# A nanobody against the toxin CcdB

The starting design was a 114-residue nanobody (VHH), modelled with all three CDR loops and part of its framework resting on the toxin CcdB from Sphingomonas.

Target sequence: MAQFAIYRIDGHGLVVDCQSDLLSDLRSRVVAPLREAGEDSVALSRLNPCIKIDGVAYRVATQFLRSVDRRFLNEQVGSADEIEREIKAALDMLISGF

Starting nanobody: QVQLVESGGGLVQVGGSLRLSCVVSGSTFSGRLVGWYRQAPGKRREMVADILGSGSTHYAGSVKGRFTISRDNAKKTSYLQMNNVKPEDTGVYYCRLLPEGDYWGQGTQVTVSS

This is the structural model for those sequences.
Amino acid sequence: MAQFAIYRIDGHGLVVDCQSDLLSDLRSRVVAPLREAGEDSVALSRLNPCIKIDGVAYRVATQFLRSVDRRFLNEQVGSADEIEREIKAALDMLISGF
Amino acid sequence: QVQLVESGGGLVQVGGSLRLSCVVSGSTFSGRLVGWYRQAPGKRREMVADILGSGSTHYAGSVKGRFTISRDNAKKTSYLQMNNVKPEDTGVYYCRLLPEGDYWGQGTQVTVSS
């Protein structure tokens, strides 16, 4: 379980762990779902960073941020470390508008 | 106005087969997760299967090898093929659409009889 790890959760699809590793003692993790990018999706580039997982492009649906029990984060399928800065900026935009 | 409508439920004998459909209207479909859930009387609603927009699937252990989830993006439809059904498969089956909202259908009843 690590910040910016990507998990598959049964019934919820892919999520990215957004919670600081300094807060790993909490029973919950704040996660953002991933939505497959396509021409029928609407996204703000700053709010919805893009990452590829196994050749499929996804966007981080930051505005649908949610809390999950950490026990559900048991099937890691990737990492979003390469877009860490973009995810942090998206979270800042969501919360502060910048 | 997002609507999810399940169909195909009914009475099926133990060991038989049934195919459920979930048609989505009023929303985009292709990039979204579809989940199938079921609820027996007096029990919590439980996940049965899900399928990502990419076609990747997951199954609950109790149905793995017996049920197959699929999708047709052009028709905005997901299917749940139920084979070798057991009495414990009886319940109301719901489809769910995620992310960018959290939408549920009204459900379709499946009853497995001996």

Positions are numbered sequentially along each chain, without an antibody numbering scheme. Every structure here was computed, and every binding outcome was judged from those models rather than measured.

The nanobody covered two main patches. Its CDR2, together with L33, Y37 and M47, lay against target R8 to L14, which includes a short loop at D10 and G11. The second patch surrounded target R35, which was met by T28 of CDR1 and by P99 and E100 of CDR3. Each mutant was made from the best design so far and compared with it.

## CDR3 and CDR1 around target R35

The first mutant combined L to T at position 98 with E to W at position 100, and was predicted to destabilize the complex severely. Binder L98 had only grazed target G11 and H12, whereas E100 had packed against target R35 and F64 and formed a salt bridge with R35. The mutant could not be placed reliably. Tryptophan cannot make that salt bridge, a plausible cost, although T98 may also have contributed.

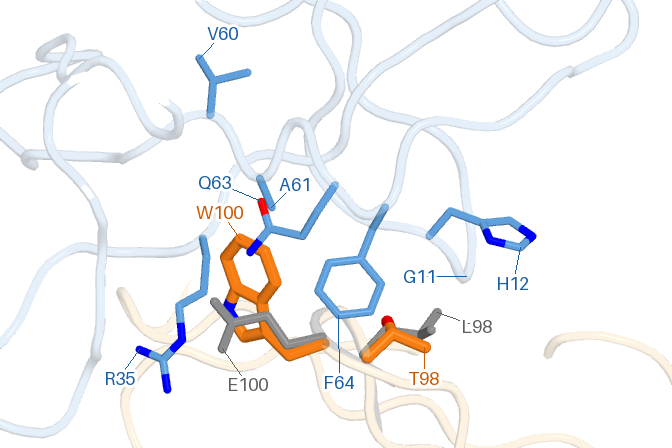
L to T at 98 and E to W at 100, laid onto the earlier pose near target H12, R35 and F64, with old side chains gray, new ones orange and target residues blue. In every panel, a dashed line is a polar contact in that particular model; the text follows the consensus of the predictions, so the two can differ.

G to D at position 31 was predicted to be strongly destabilizing. This CDR1 glycine had lain just within reach of target R35 and E36, and the mutant found no dependable binding position. Glycine fits tight spaces and unusual backbone angles, so aspartate may have crowded the loop, besides bringing negative charge near E36.

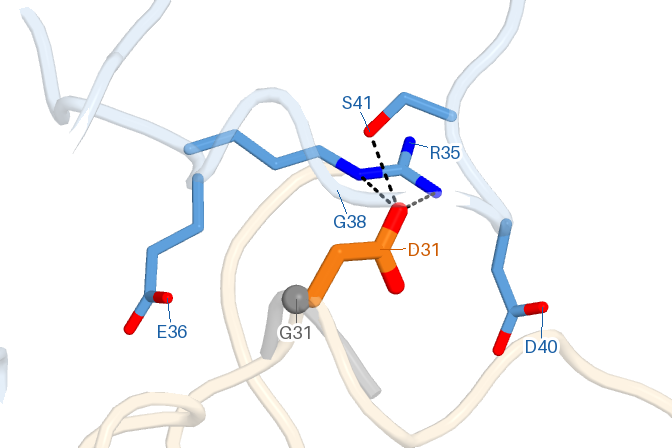
G to D at 31, with target R35, E36 and D40.

Next door, R to Q at position 32 was also predicted to destabilize the complex greatly. Binder R32 had sat near the like charge of target R35, so removing it might have looked helpful. Yet glutamine made no lasting contact, binder T28 lost its hold on target R35 and D40, and binder L33 left target G13. The arginine may have helped keep CDR1 in shape.

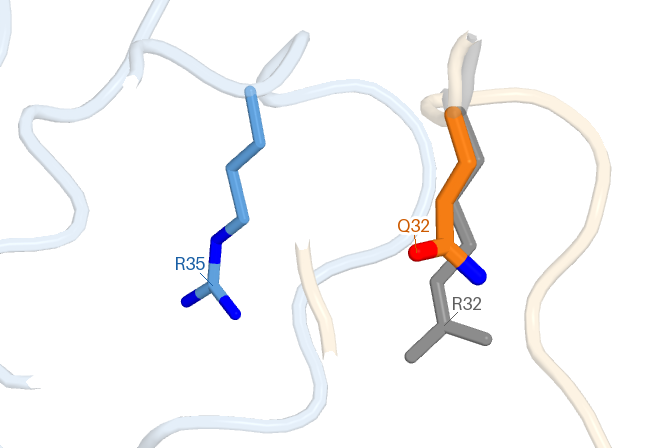
R to Q at 32, with target R35.

## CDR2 and the CDR1 loop

With S to Y at position 56, the prediction was a much less stable complex. This CDR2 serine had hydrogen-bonded to target R8, including through the backbone. No trustworthy arrangement emerged with tyrosine, whose ring may have been too large for such a close polar contact.

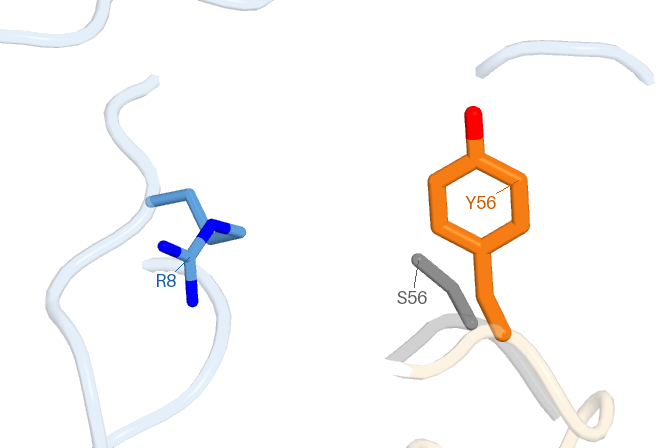
S to Y at 56, with target R8.

F to R at position 29 was predicted to destabilize the complex sharply. Binder F29 had scarcely met target D40, so its contacts do not explain why the mutant's placement became uncertain. A phenylalanine here often packs into the nanobody itself and supports CDR1, a job that arginine would do poorly.

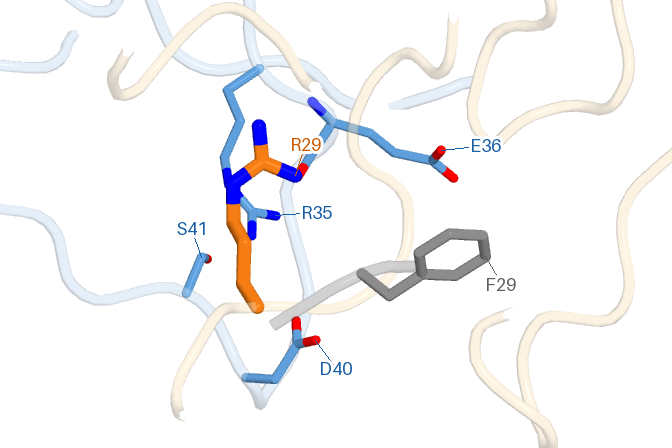
F to R at 29, laid onto the earlier pose near target R35, E36 and D40.

Pairing G to S at position 53 with S to D at position 56 brought a large predicted destabilization. Binder G53 had brushed target E36 and S56 had bonded to target R8, but the mutant had no clear docking position. An aspartate near arginine looks attractive, yet it may have had the wrong geometry, or serine may have strained the turn at 53.

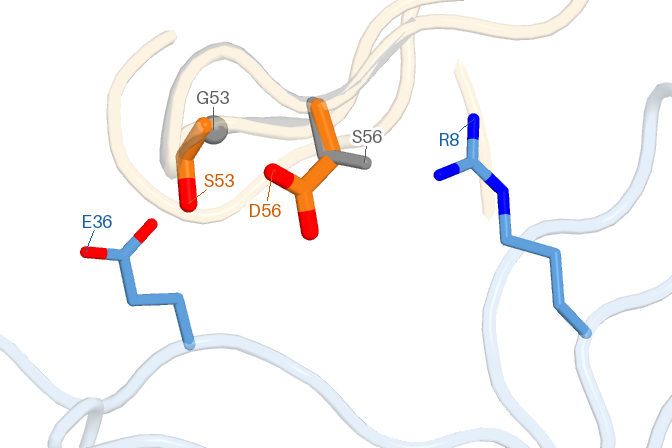
G to S at 53 and S to D at 56, laid onto the earlier pose near target R8 and E36.

T to P at position 28 was predicted to destabilize the complex. Proline still packed against target D40, as threonine had, but the hydrogen bond to target R35 disappeared. Proline has no hydroxyl, and the loss of that polar link was the likely cost.

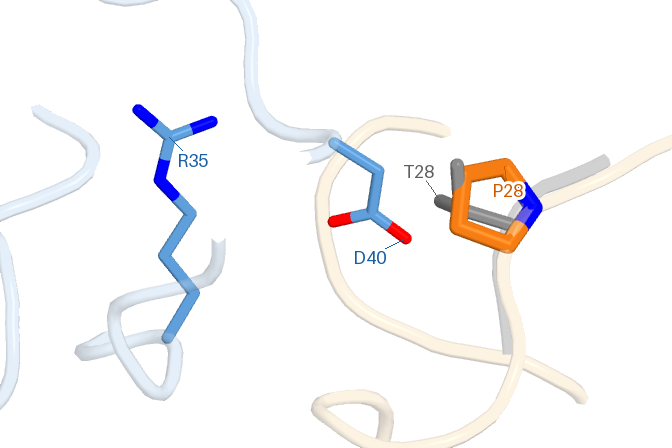
T to P at 28, with target R35 and D40.

G to A at position 31, together with L to P at position 98, was predicted to leave the complex far less stable. Both original residues had made only glancing contact, G31 with target R35 and E36, and L98 with target G11 and H12. The mutant did not settle convincingly on the target. Both substitutions restrict the backbone, so either could have distorted its loop.

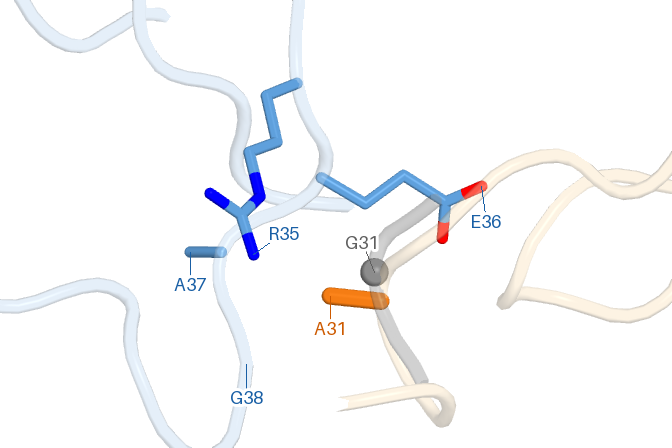
G to A at 31, with target R35, E36 and A37.

## CDR3 against target P33, R35 and F64

A large destabilization was predicted for P to T at position 99. Binder P99 had packed against target P33 and R35, whereas the threonine mutant could not be docked with confidence. Proline offers both a compact nonpolar surface and a fixed backbone bend, and the bend may have positioned neighboring E100.

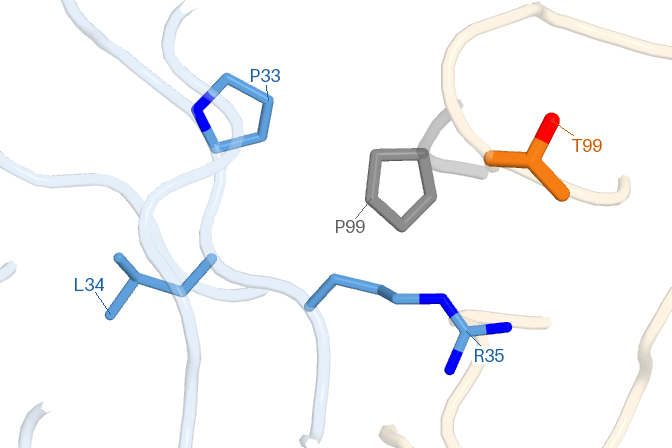
P to T at 99, laid onto the earlier pose near target P33, L34 and R35.

E to I at position 100 was predicted to destabilize the complex heavily, and no reliable placement was found. Isoleucine could in principle pack against target F64, but it cannot pair with the charge of target R35. Made alone, this substitution suggested that a hydrophobic side chain was no replacement for the glutamate.

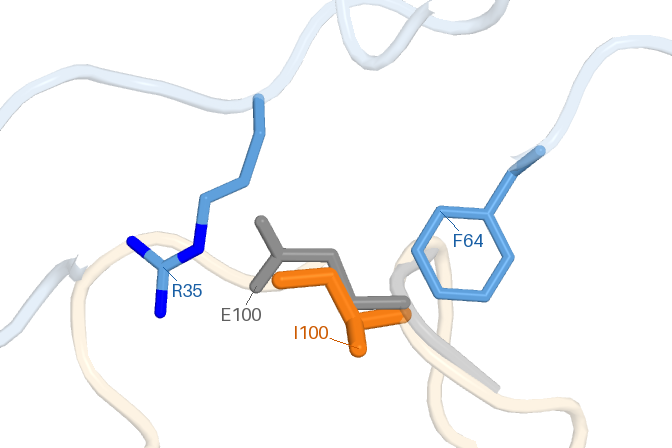
E to I at 100, laid onto the earlier pose near target R35 and F64.

## CDR1 and CDR2 on either side of target E36

G to D at position 31 returned alongside T to D at position 57, and the pair was predicted to be strongly destabilizing. Binder T57 had only skimmed target R8, and G31 target R35 and E36. The mutant's position was unresolved. Since D31 alone had done the same, little could be learned about position 57.

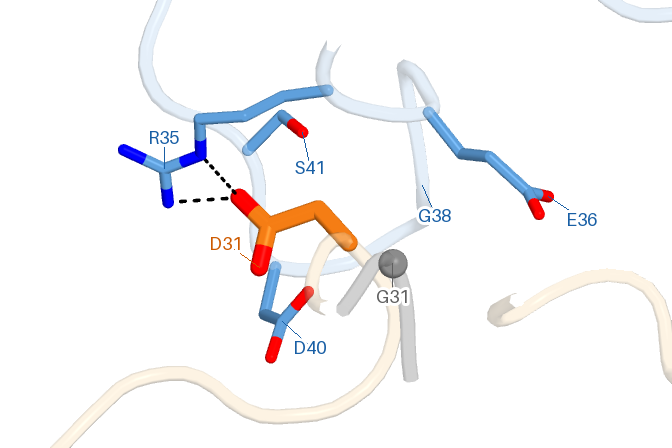
G to D at 31, with target R35, E36 and D40.

S to K at position 30, combined with S to H at position 54, was predicted to stabilize the complex. Binder S30 had hardly reached target E36 and D40, while K30 made a backbone hydrogen bond to target R35. Binder H54 kept the serine's backbone bond to target E36, packed against target E36 and V56, and hydrogen-bonded to target Y58. Elsewhere, binder R32 gained packing on target R35 and binder L33 left target G13.

Histidine's polar ring plausibly suited this mixed surface, and lysine the nearby acidic residues, though neither was tested alone. Both were carried forward in the new best design so far.

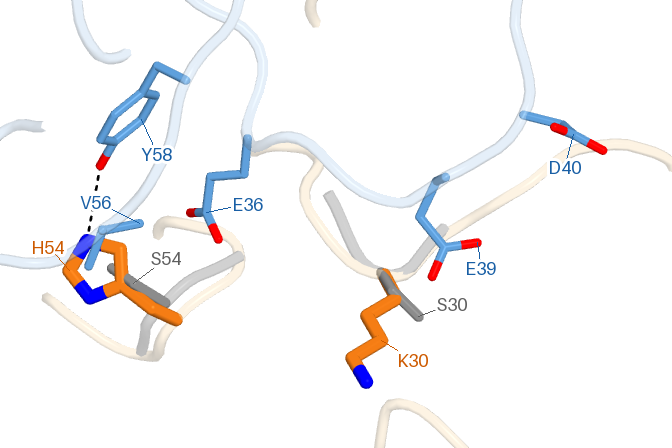
S to K at 30 and S to H at 54, with target E36, E39, D40, V56 and Y58.

## The CDRs across both patches

D to Q at position 50 was predicted to destabilize the complex greatly. Despite lying near the like charge of target D10, binder D50 had formed a salt bridge with target R8, packed on target G11 and hydrogen-bonded to its backbone. Glutamine gave no credible docked model. Being longer and neutral, it may have fitted this small loop poorly.

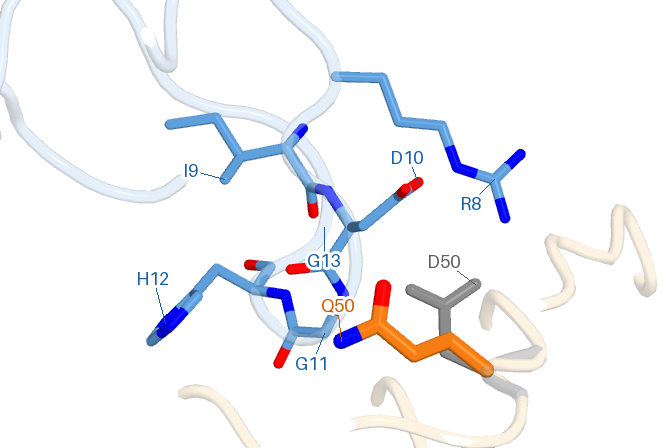
D to Q at 50, laid onto the earlier pose near target R8, D10 and G11.

The mutant with G to L at position 31 and L to M at position 52 was predicted to destabilize the complex. Binder L31 packed on target E36, A37 and G38, and M52 touched target Y58 in place of leucine's partners, R8 and L14. Meanwhile, binder T28 lost its packing on target D40, and K30 and R32 lost their backbone bond and packing, respectively, with target R35. The new contacts apparently did not repay the old ones.

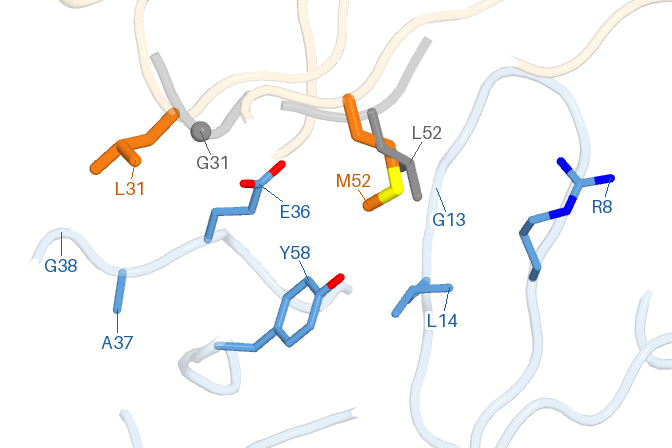
G to L at 31 and L to M at 52, with target R8, L14, E36, A37 and Y58.

For P to V at position 99, the complex was predicted to be far less stable, with no well-defined docking. Valine is small and nonpolar, yet it could not stand in for proline against target P33 and R35. Taken with the threonine result, this pointed to the ring's shape or rigidity as the useful property.

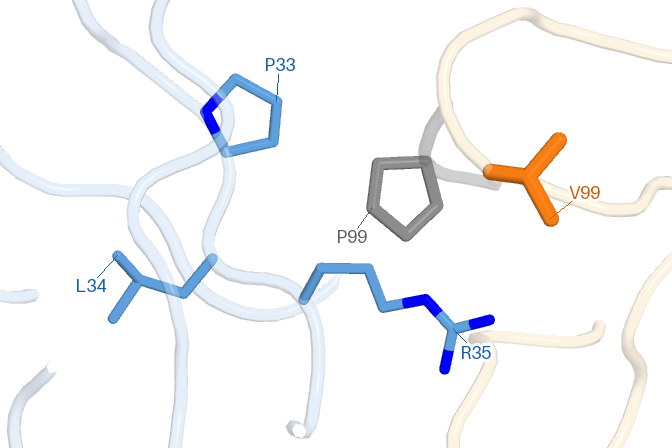
P to V at 99, laid onto the earlier pose near target P33, L34 and R35.

H to S at position 54 with H to N at position 58 was predicted to destabilize the complex severely. Binder H54 had engaged target E36, V56 and Y58, and binder H58 had packed on target R8 and hydrogen-bonded to target D10. The mutant's placement was unreliable. Serine at 54 had been tolerated in the starting design, which cast suspicion on N58 without isolating it.

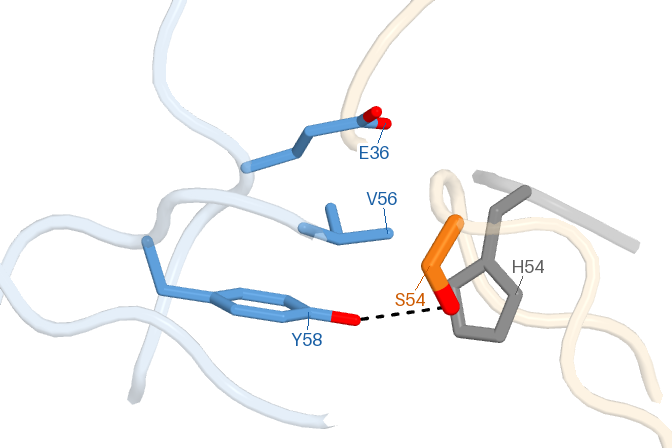
H to S at 54, with target E36, V56 and Y58.

G to S at position 31 plus T to G at position 57 gave a large predicted destabilization. Binder S31 packed on target R35 and bonded backbone to backbone with target E36, while G57, like threonine, only grazed target R8. Binder F29 and K30 gained backbone bonds to target E39, and L33 regained target G13. However, K30 and R32 lost their links to target R35, and D50 its packing on target G11. This exchange of contacts does not readily explain so large a drop.

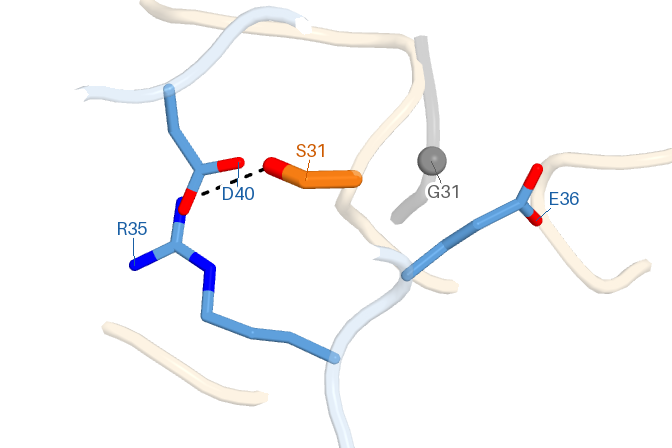
G to S at 31, with target R35, E36 and D40.

## CDR2 against target R8 to L14

L to F at position 52 was predicted to stabilize the complex. Phenylalanine kept leucine's packing on target R8 and L14 and added target G13, where the absence of a side chain probably left room for a flat ring. Binder L33 gained packing on target G11 and G13, and G31 a backbone bond to target D40. The gain came even though binder D50 lost its salt bridge to target R8, and K30 and R32 their links to target R35. This mutant became the best design so far.

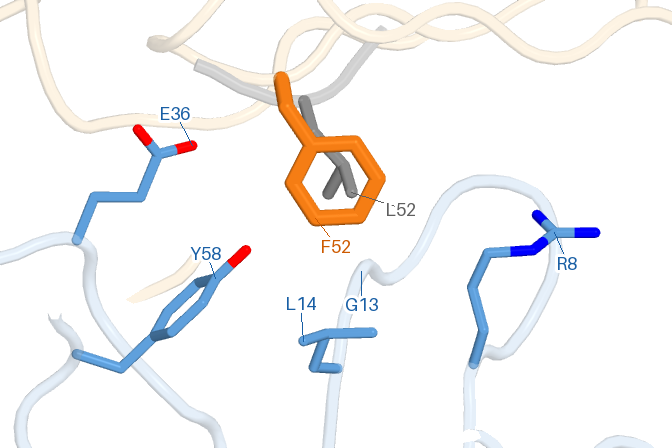
L to F at 52, with target R8, G13 and L14.

D to S at position 50 was predicted to be strongly destabilizing. Binder D50 no longer bridged to target R8, but it still packed on target G11 and bonded to its backbone. With serine, the nanobody could not be confidently positioned. Since both a longer and a shorter neutral side chain fared badly, aspartate's reach and carboxylate probably mattered for gripping G11.

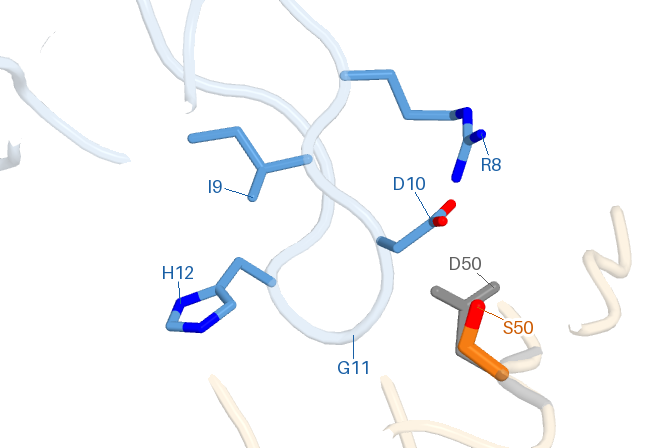
D to S at 50, laid onto the earlier pose near target R8, D10 and G11.

## The assembled interface

The best design overall carried S to K at position 30, L to F at position 52 and S to H at position 54. Its complex was confidently modelled and predicted to be far more stable than the starting one.

Final nanobody: QVQLVESGGGLVQVGGSLRLSCVVSGSTFKGRLVGWYRQAPGKRREMVADIFGHGSTHYAGSVKGRFTISRDNAKKTSYLQMNNVKPEDTGVYYCRLLPEGDYWGQGTQVTVSS

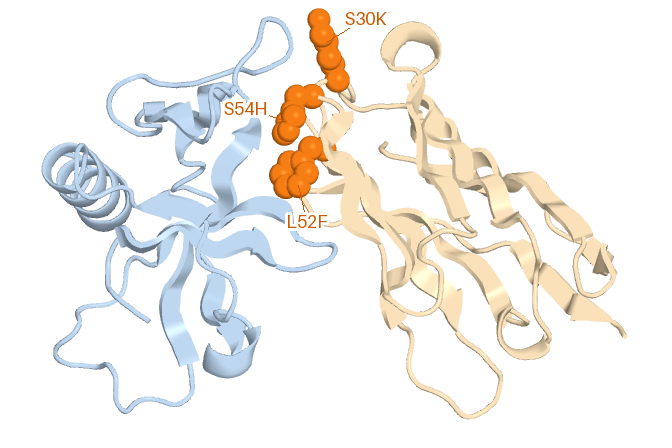
The whole final complex, with the target pale blue, the binder pale orange and the side chains that differ from the start as orange spheres.

## What CcdB wants from a binder

At the R8 to L14 patch, the predictions favor an aromatic ring at binder position 52 and aspartate at 50, which joined binder Y37 in bonding to the backbone of target G11. They also support keeping L33 against target G11 to G13 and, less certainly, H58 against target R8.

Around target R35, they favor proline at binder position 99, glutamate at 100 for the salt bridge and threonine at 28 for its hydrogen bond. Lysine at 30 and histidine at 54 were favored as a pair. In the final model, the lysine formed a salt bridge with target E39, and the histidine lay against target E36 and V56.

The predictions argue against bulk at binder position 56, a hydrophobic residue at 100 and neutral replacements at 50. They also discourage disturbing F29, G31 or R32 in CDR1. Every mutant that replaced G31 was predicted to be less stable, although only aspartate was tried alone. In these models, a residue with slight contact or an apparently awkward charge was often still worth keeping.